# Editing a nanobody against a GCN5-related N-acetyltransferase

The surface this nanobody covers, on a GCN5-related N-acetyltransferase from Cyanobacteriota, has two polar sides with hydrophobic residues between them. On one side, a helix presents glutamate, asparagine, lysine and serine. On the other, a strand runs into an acidic loop.

Target sequence: MMTNPAKHTLQLDDFTMRSLQPADLDALAAIWADPEVTRFLPSRGVPIPRENAEKSLKSFINHWQQRGYGVWAIIENDSARMVGYCGLRYLDEIDEVEVLYGLAKEYWGRGIATQAAKAAVSYGFNVANLDKLIAMALPDNFASRRVIEKAGLQYEKQIHIFNLDVLYYCAKR

Starting nanobody: QLQLVESGGGLVQAGGSMRLSCAASRNKDLNEWGWHRQAPGKQRELVAKIYDGRTDYADSVKGRFTISRDNTKNTVYLQMNSLKVEDTAVYYCAAWDPQYILYYWGQGTQVTVSS

Modelled complex:
């Protein structure tokens, strides 16, 4: 079983998706230190400490090894800078595979999340051979809801999970 | 859904001891377990946390409170000794879920220290 980032690489327009690596900690921690980013995460605007980001990064890297799919770093081709993340994670809480993503704020509004989410969804159905994908968004996160819809997921219901009321979207192969 | 369930709270006289327990309702790889407390009319404050075998305590409880973890039972404890009336609060358990990028919080358990 290979965990080589190049093995799972996906090409977008000006960006490359590759699996997360331990060296991505600084970039990931910087993204999650921004309360504008974490406003739309369960912490609702509380920055995530670097030590917690490190544990989450290890968890995402391990997810690739265990399941053959996971979360990619989004790398700007020209600068080689990590600008965000996007991918697929198993949610044992509800036995579903979720599409998730986040970008550094300076990269919002450029269509990057939509391109990444579409690529992740295609990977999930065609490479990982998954049967169903979901995504969840806070009702007031209109940008995320639009990205989810453009990635091919359809609104299904509102659910209560992680002490939040979220909109639940689904796509089946 | 996973829940953190606190137990062990109640009424105790000043100078006494009490042990709180917090267990996850199912097995999951959680880290950065901690205890917070909220006294009436005050903000919730960190009391103690344990992360990778390291412990950290609020100044007001150092030397009196001890946090410990039993990884085999997915349970964290708070041993509270030499209790003071000002330790009266609702005590909450929290744990970091690195997979979901969130903290779970317990419902809280009341600790009342009488003079």

All structures here are computed, as is every verdict on whether an edit strengthens, weakens or maintains binding; nothing is measured. Numbering is sequential along each chain and follows no antibody scheme.

At the start, CDR1 and CDR2 meet the target helix at Glu51, Asn52 and Lys55, while binder Arg26 reaches the acidic loop, Asp92 and Glu93. CDR3 spans both sides and covers target Trp32, Pro42, Phe60 and Phe162. Each candidate is made from the running best and compared with it.

## 1. W96Y

With W96Y in CDR3, predicted binding is improved. Both rings lie against target Ile48 and Asn52, but tyrosine trades tryptophan's hydrogen bond to the Asn52 backbone for one to target Ser56. The smaller ring may fit the helix better, though neighbouring contacts also shift. This candidate becomes the running best.

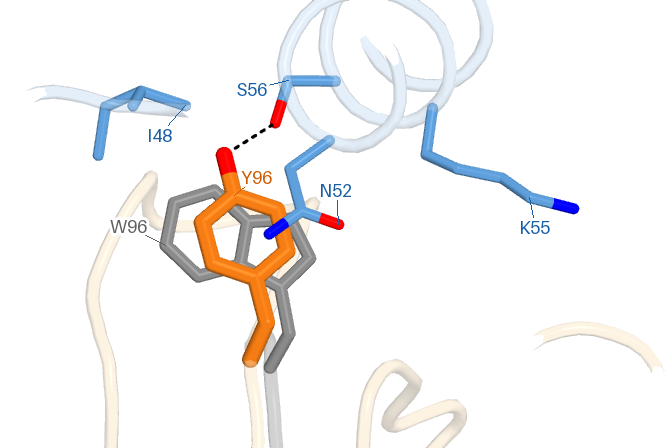
W96Y, with the old side chain gray, the new one orange, and target Ile48, Asn52, Lys55 and Ser56 blue. Here and below, any dashes link polar atoms that lie close in one sampled model; the description keeps to bonds found in a majority of the models.

## 2. P98L

The CDR3 edit P98L is predicted to be strongly deleterious. Leucine keeps proline's packing against target Lys55 and Ser56 and its backbone hydrogen bond to Ser56, so these contacts do not explain the loss. Proline may be holding the loop in shape.

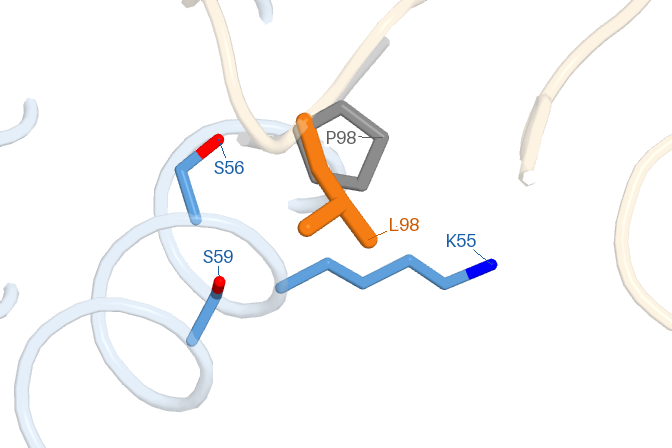
P98L beside target Lys55, Ser56 and Ser59.

## 3. P98A and Q99A

Combining P98A and Q99A reduces predicted binding. Binder Ala98 preserves proline's contacts, while Ala99 keeps the backbone hydrogen bond to target Arg89 but loses glutamine's bond to Asp92. Either a looser loop or the missing bond could be responsible.

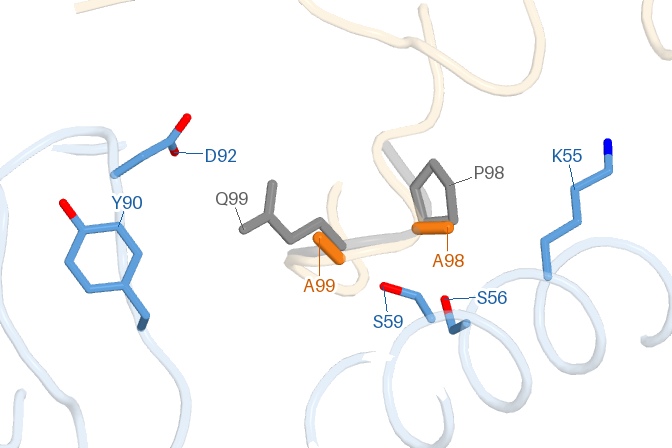
P98A and Q99A with target Lys55, Ser56, Ser59, Tyr90 and Asp92.

## 4. Y51I, L102F and Y103F

Y51I in CDR2, with L102F and Y103F in CDR3, is predicted to be deleterious. Binder Ile51 still touches target Glu51 and Lys55 but loses the hydrogen bond to the Glu51 backbone. Binder Phe103, lacking a hydroxyl, merely rests against target Asn52 where tyrosine bonds to it, and Phe102 covers target Pro42 and Phe162 as leucine does. The cost cannot be assigned to one edit.

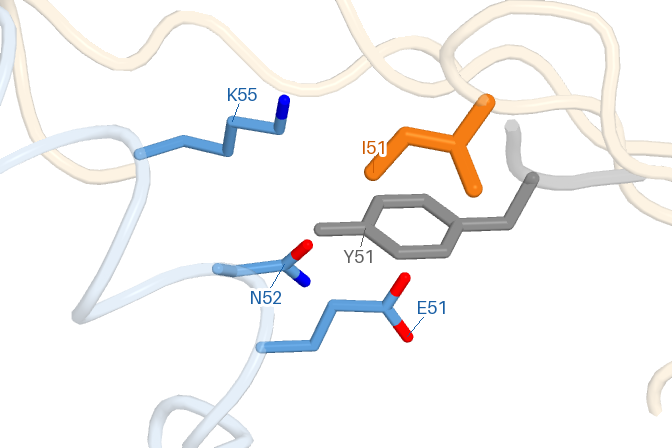
Y51I beside target Glu51, Asn52 and Lys55.

## 5. P98S

Predicted binding is reduced by P98S. The contacts with target Lys55 and Ser56 again survive. Since a small polar residue and a larger hydrophobic one both fall short, proline's constraint on the backbone is probably what counts.

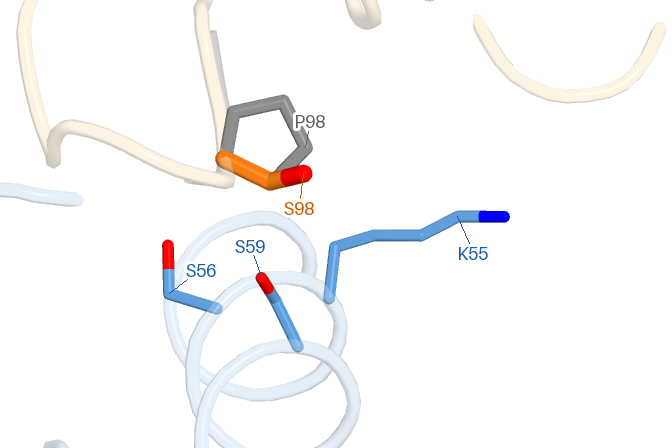
P98S with target Lys55, Ser56 and Ser59.

## 6. Y96L and I101E

Together, Y96L and I101E sharply reduce predicted binding. The candidate cannot be placed reliably on the target, so its contacts are unknown. In the running best, Tyr96 lies along the helix and Ile101 sits among target Trp32, Ile48 and Phe60. Losing the ring and bringing a carboxylate to that hydrophobic patch could each be costly.

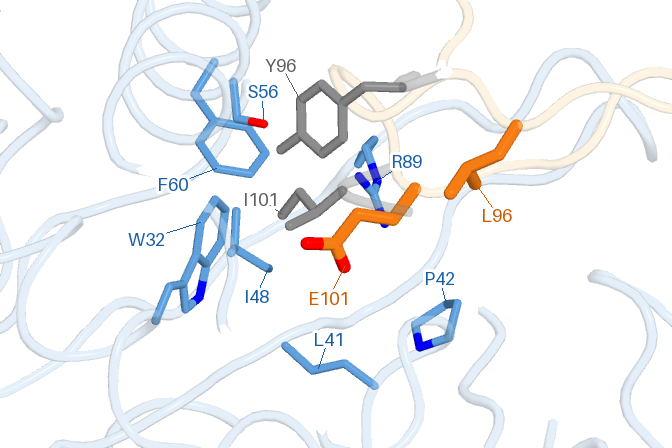
I101E and Y96L with target Trp32, Pro42, Ile48, Ser56 and Phe60.

## 7. R26I and Y96D

The pair R26I and Y96D is predicted to be highly deleterious. It removes the CDR1 arginine that pairs with target Glu93 and the ring that covers target Ile48 and Asn52. No trustworthy arrangement emerges, but a short, charged aspartate seems a poor substitute for an aromatic face.

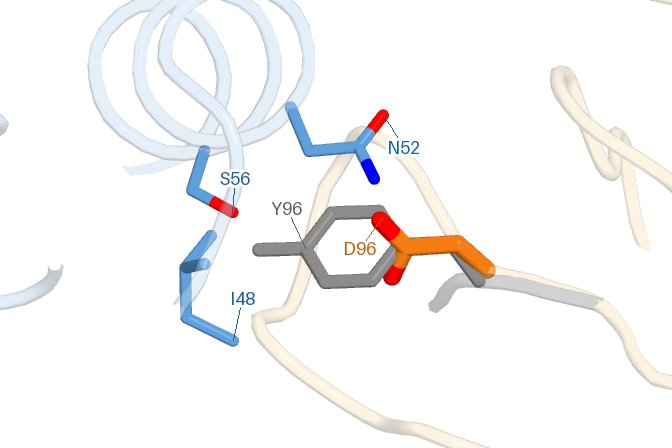
Y96D, laid onto the earlier design's pose, with target Ile48, Asn52 and Ser56.

## 8. R26Q, Y51F and I101R

With R26Q, Y51F and I101R, predicted binding is greatly reduced. Binder Gln26 loses the salt bridge to target Glu93, and Phe51 loses the hydrogen bond to the target's Glu51 backbone. Binder Arg101 stays in the hydrophobic patch and even bonds to target Tyr85, but brings its charge close to target Arg89. That repulsion plausibly adds to the other losses.

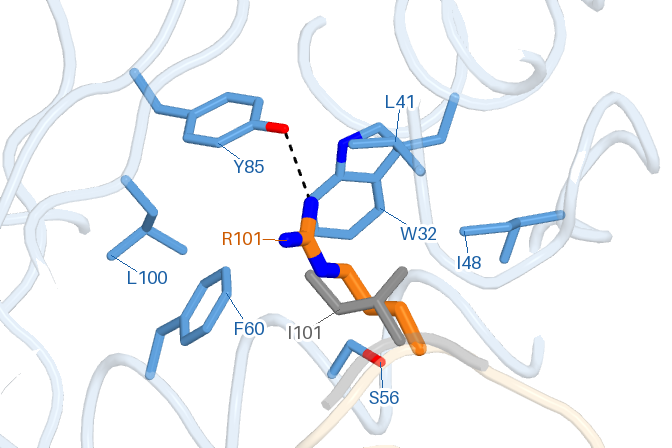
I101R among target Trp32, Ile48, Phe60 and Tyr85.

## 9. Y51N

Y51N is predicted to be neutral. Tyrosine's packing against target Glu51 and Lys55 gives way to hydrogen bonds from asparagine to both. This charged part of the helix apparently accepts a small polar partner as readily as a ring. The edit is not carried forward.

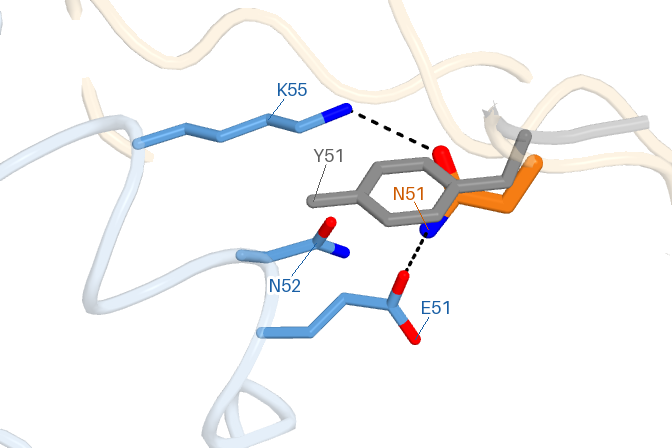
Y51N next to target Glu51, Asn52 and Lys55.

## 10. N31D and Q99E

Introducing N31D in CDR1 and Q99E in CDR3 reduces predicted binding. Binder Asp31 exchanges a hydrogen bond to target Asn52 for a salt bridge to Lys55. Binder Glu99, however, puts a negative charge beside target Asp92, where glutamine makes a hydrogen bond. The repulsion may outweigh the new pairing.

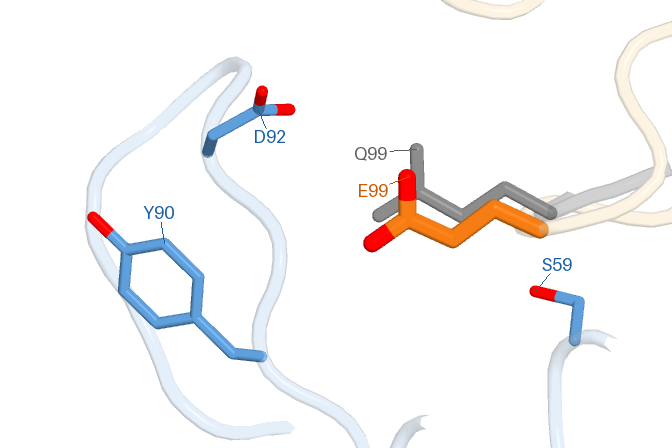
Q99E near target Ser59, Tyr90 and Asp92.

## 11. D52L and Y96D

D52L with Y96D is predicted to be strongly deleterious. The binder gives up both the CDR2 carboxylate that pairs with target Lys55 and its Tyr96 ring. The modelled complex is too uncertain to show new contacts, and either loss could matter.

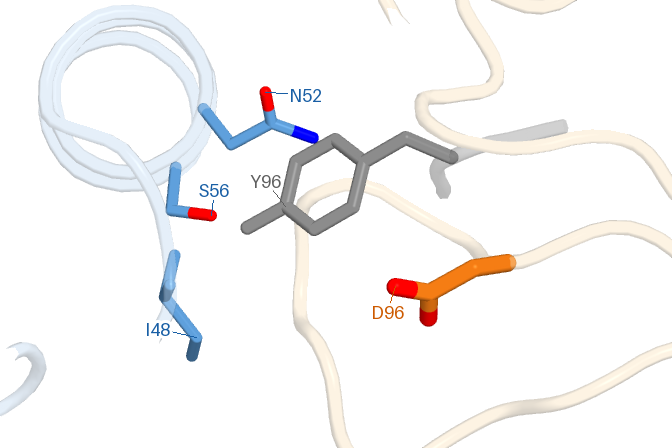
Y96D beside target Ile48, Asn52 and Ser56.

## 12. Y100E and Y103F

Predicted binding is much reduced by Y100E and Y103F. In the running best, Tyr100 lies against target Leu91, Glu93 and Phe162 and bonds to the Asp92 backbone, while binder Tyr103 bonds to target Asn52. The candidate has no dependable placement, but glutamate would be expected to sacrifice packing and repel the acidic loop.

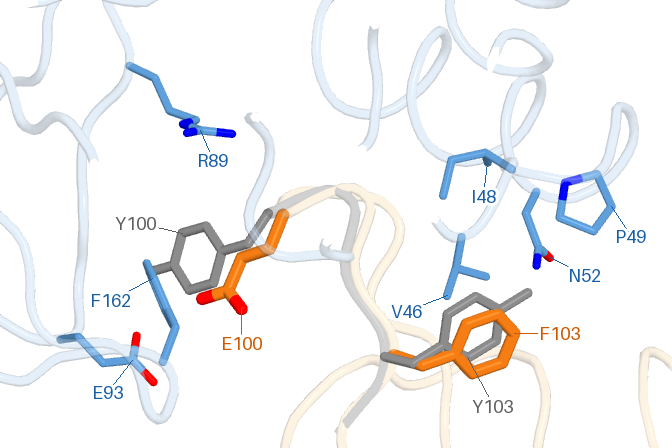
Y100E and Y103F, laid onto the earlier design's pose, with target Ile48, Asn52, Arg89, Glu93 and Phe162.

## 13. E32D and Y96F

E32D in CDR1 and Y96F leave predicted binding essentially unchanged. Binder Asp32 keeps glutamate's contacts with target Asn52. Binder Phe96 still covers target Ile48 and Asn52 but cannot bond to Ser56, which suggests that the ring matters more than its hydroxyl. Neither edit is kept.

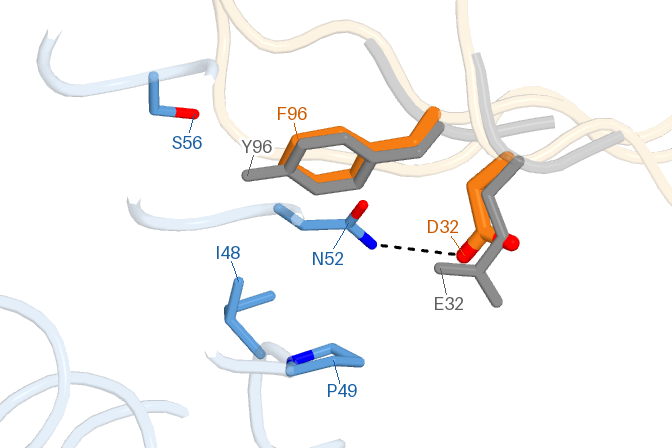
Y96F and E32D with target Ile48, Pro49, Asn52 and Ser56.

## 14. Y51S, D97R and Q99A

The combination of Y51S, D97R and Q99A is predicted to be beneficial. Binder Asp97 has no persistent target contact, whereas Arg97 forms salt bridges with both Asp92 and Glu93 of the target. Binder Lys28 also pairs with that loop, as Arg26 lets go. Binder Ser51 gives up the ring's packing but bonds to target Glu51, and Ala99 retains only the backbone bond to target Arg89.

Matching the loop's negative charge is the likeliest explanation, although D97R is not tested alone. All three edits join W96Y in the running best.

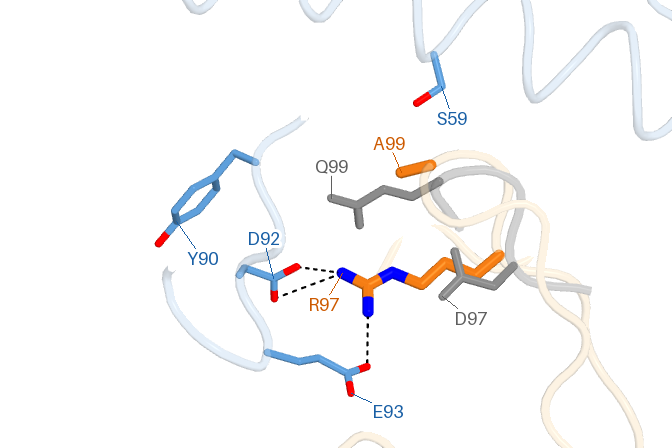
Q99A and D97R with target Ser59, Tyr90, Asp92 and Glu93.

## 15. S51Y and Y96Q

With S51Y and Y96Q, predicted binding is sharply reduced. No reliable complex is available to inspect. Tyrosine at binder position 51 is already accommodated in earlier designs, so suspicion falls on Gln96, which offers target Ile48 and Asn52 a flexible amide in place of a ring.

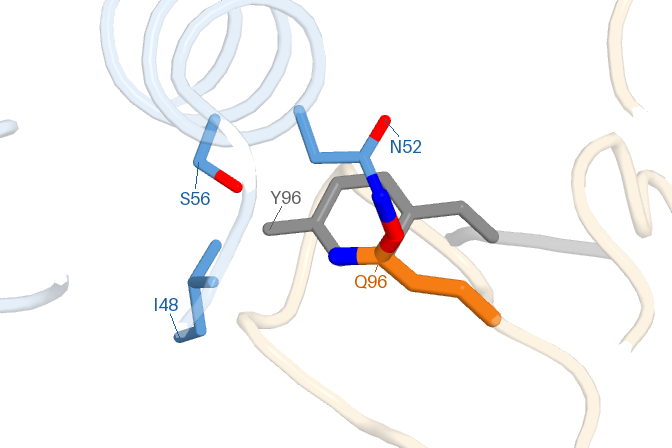
Y96Q beside target Ile48, Asn52 and Ser56.

## 16. N31D

On its own, N31D is predicted to be neutral. Aspartate keeps asparagine's packing against target Lys55 and adds a salt bridge. That lysine already has a partner in binder Asp52, so a second carboxylate may add little. The running best stays as it is.

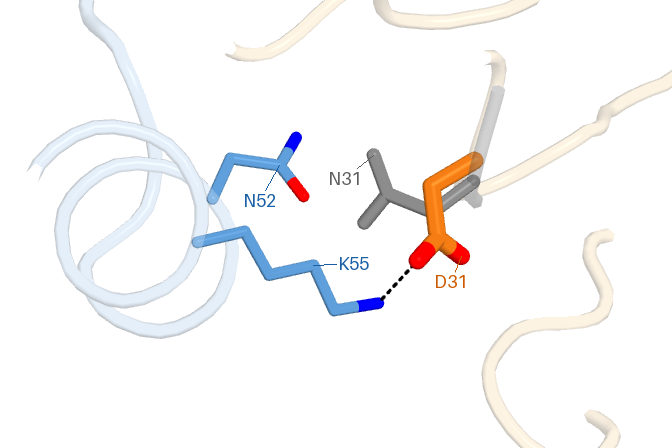
N31D with target Asn52 and Lys55.

## 17. E32N, Y96S and R97D

E32N, Y96S and R97D together greatly reduce predicted binding. They alter a hydrogen-bond partner of target Asn52, remove the ring beside target Ile48, and replace the arginine that pairs with the acidic loop. The new placement is too uncertain to interpret, though every candidate lacking an aromatic residue at binder position 96 shares this fate.

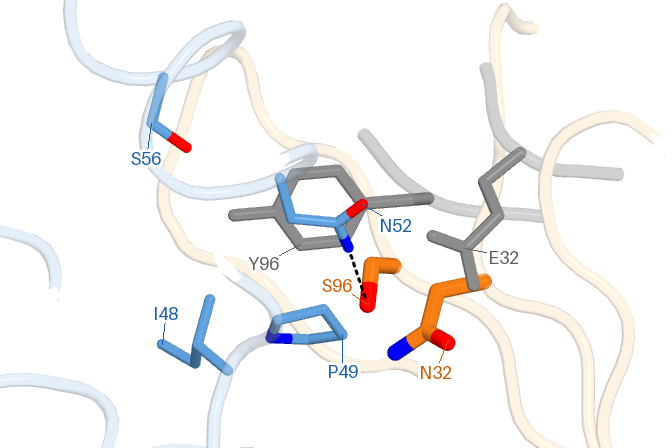
Y96S and E32N near target Ile48, Pro49, Asn52 and Ser56.

## 18. N31D and Y103W

Predicted binding is improved by N31D with Y103W. Binder Asp31 again pairs with target Lys55, while Trp103 only grazes target Asn52, losing tyrosine's hydrogen bond. Elsewhere, binder Lys49 gains a salt bridge to target Glu51, and binder Tyr96 loses contact with target Ile48.

Because N31D alone is neutral, Y103W appears to make the difference, at least alongside Asp31. The tryptophan's own contacts do not explain why. Both edits are kept.

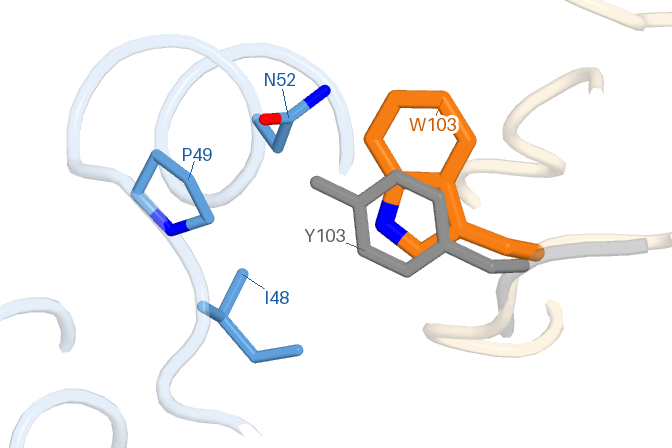
Y103W beside target Ile48, Pro49 and Asn52.

## The final design

Candidate 18 is the best overall, with a confidently modelled interface and predicted binding greatly improved over the start. It carries N31D, Y51S, W96Y, D97R, Q99A and Y103W.

Final sequence: QLQLVESGGGLVQAGGSMRLSCAASRNKDLDEWGWHRQAPGKQRELVAKISDGRTDYADSVKGRFTISRDNTKNTVYLQMNSLKVEDTAVYYCAAYRPAYILWYWGQGTQVTVSS

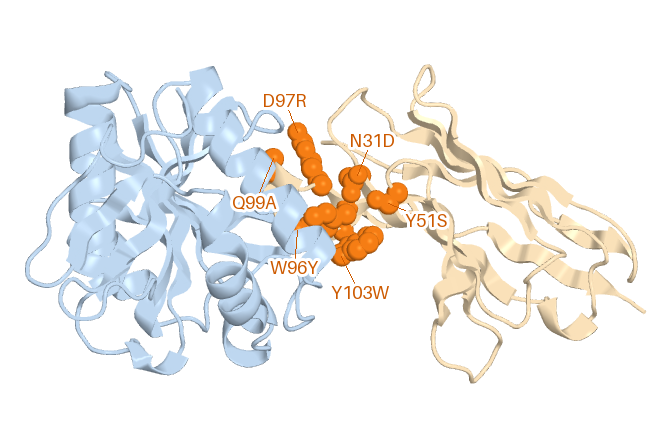
The final complex, with the target pale blue, the binder pale orange, and side chains that differ from the start as orange spheres.

## What this target wants from a binder

The predictions favor an interface carried by CDR3. Binder position 96 calls for an aromatic ring against target Asn52, with tyrosine preferred to tryptophan and phenylalanine apparently comparable to tyrosine. Proline is favored at 98, probably for loop shape. Binder Tyr100, Ile101 and Leu102 cover the hydrophobic surface formed by target Trp32, Pro42, Ile48, Phe60, Leu91 and Phe162, and tryptophan is favored at binder position 103 for reasons that remain unclear.

Around this core, the favored designs match the target's charges. Binder Arg97 and Lys28 face the acidic loop, Lys49 faces target Glu51, and binder Asp31 and Asp52 face target Lys55, although an extra salt bridge does not guarantee a gain. Binder position 51 accepts hydrogen-bonding side chains of quite different sizes, and position 99 can make its backbone bond with just an alanine.

The predictions argue against losing the ring at binder position 96 or the proline at 98, placing acids at 99 or 100 beside the acidic loop, and putting either charge at 101. Of these warnings, only the one about proline rests on single edits; the others are inferred from combinations.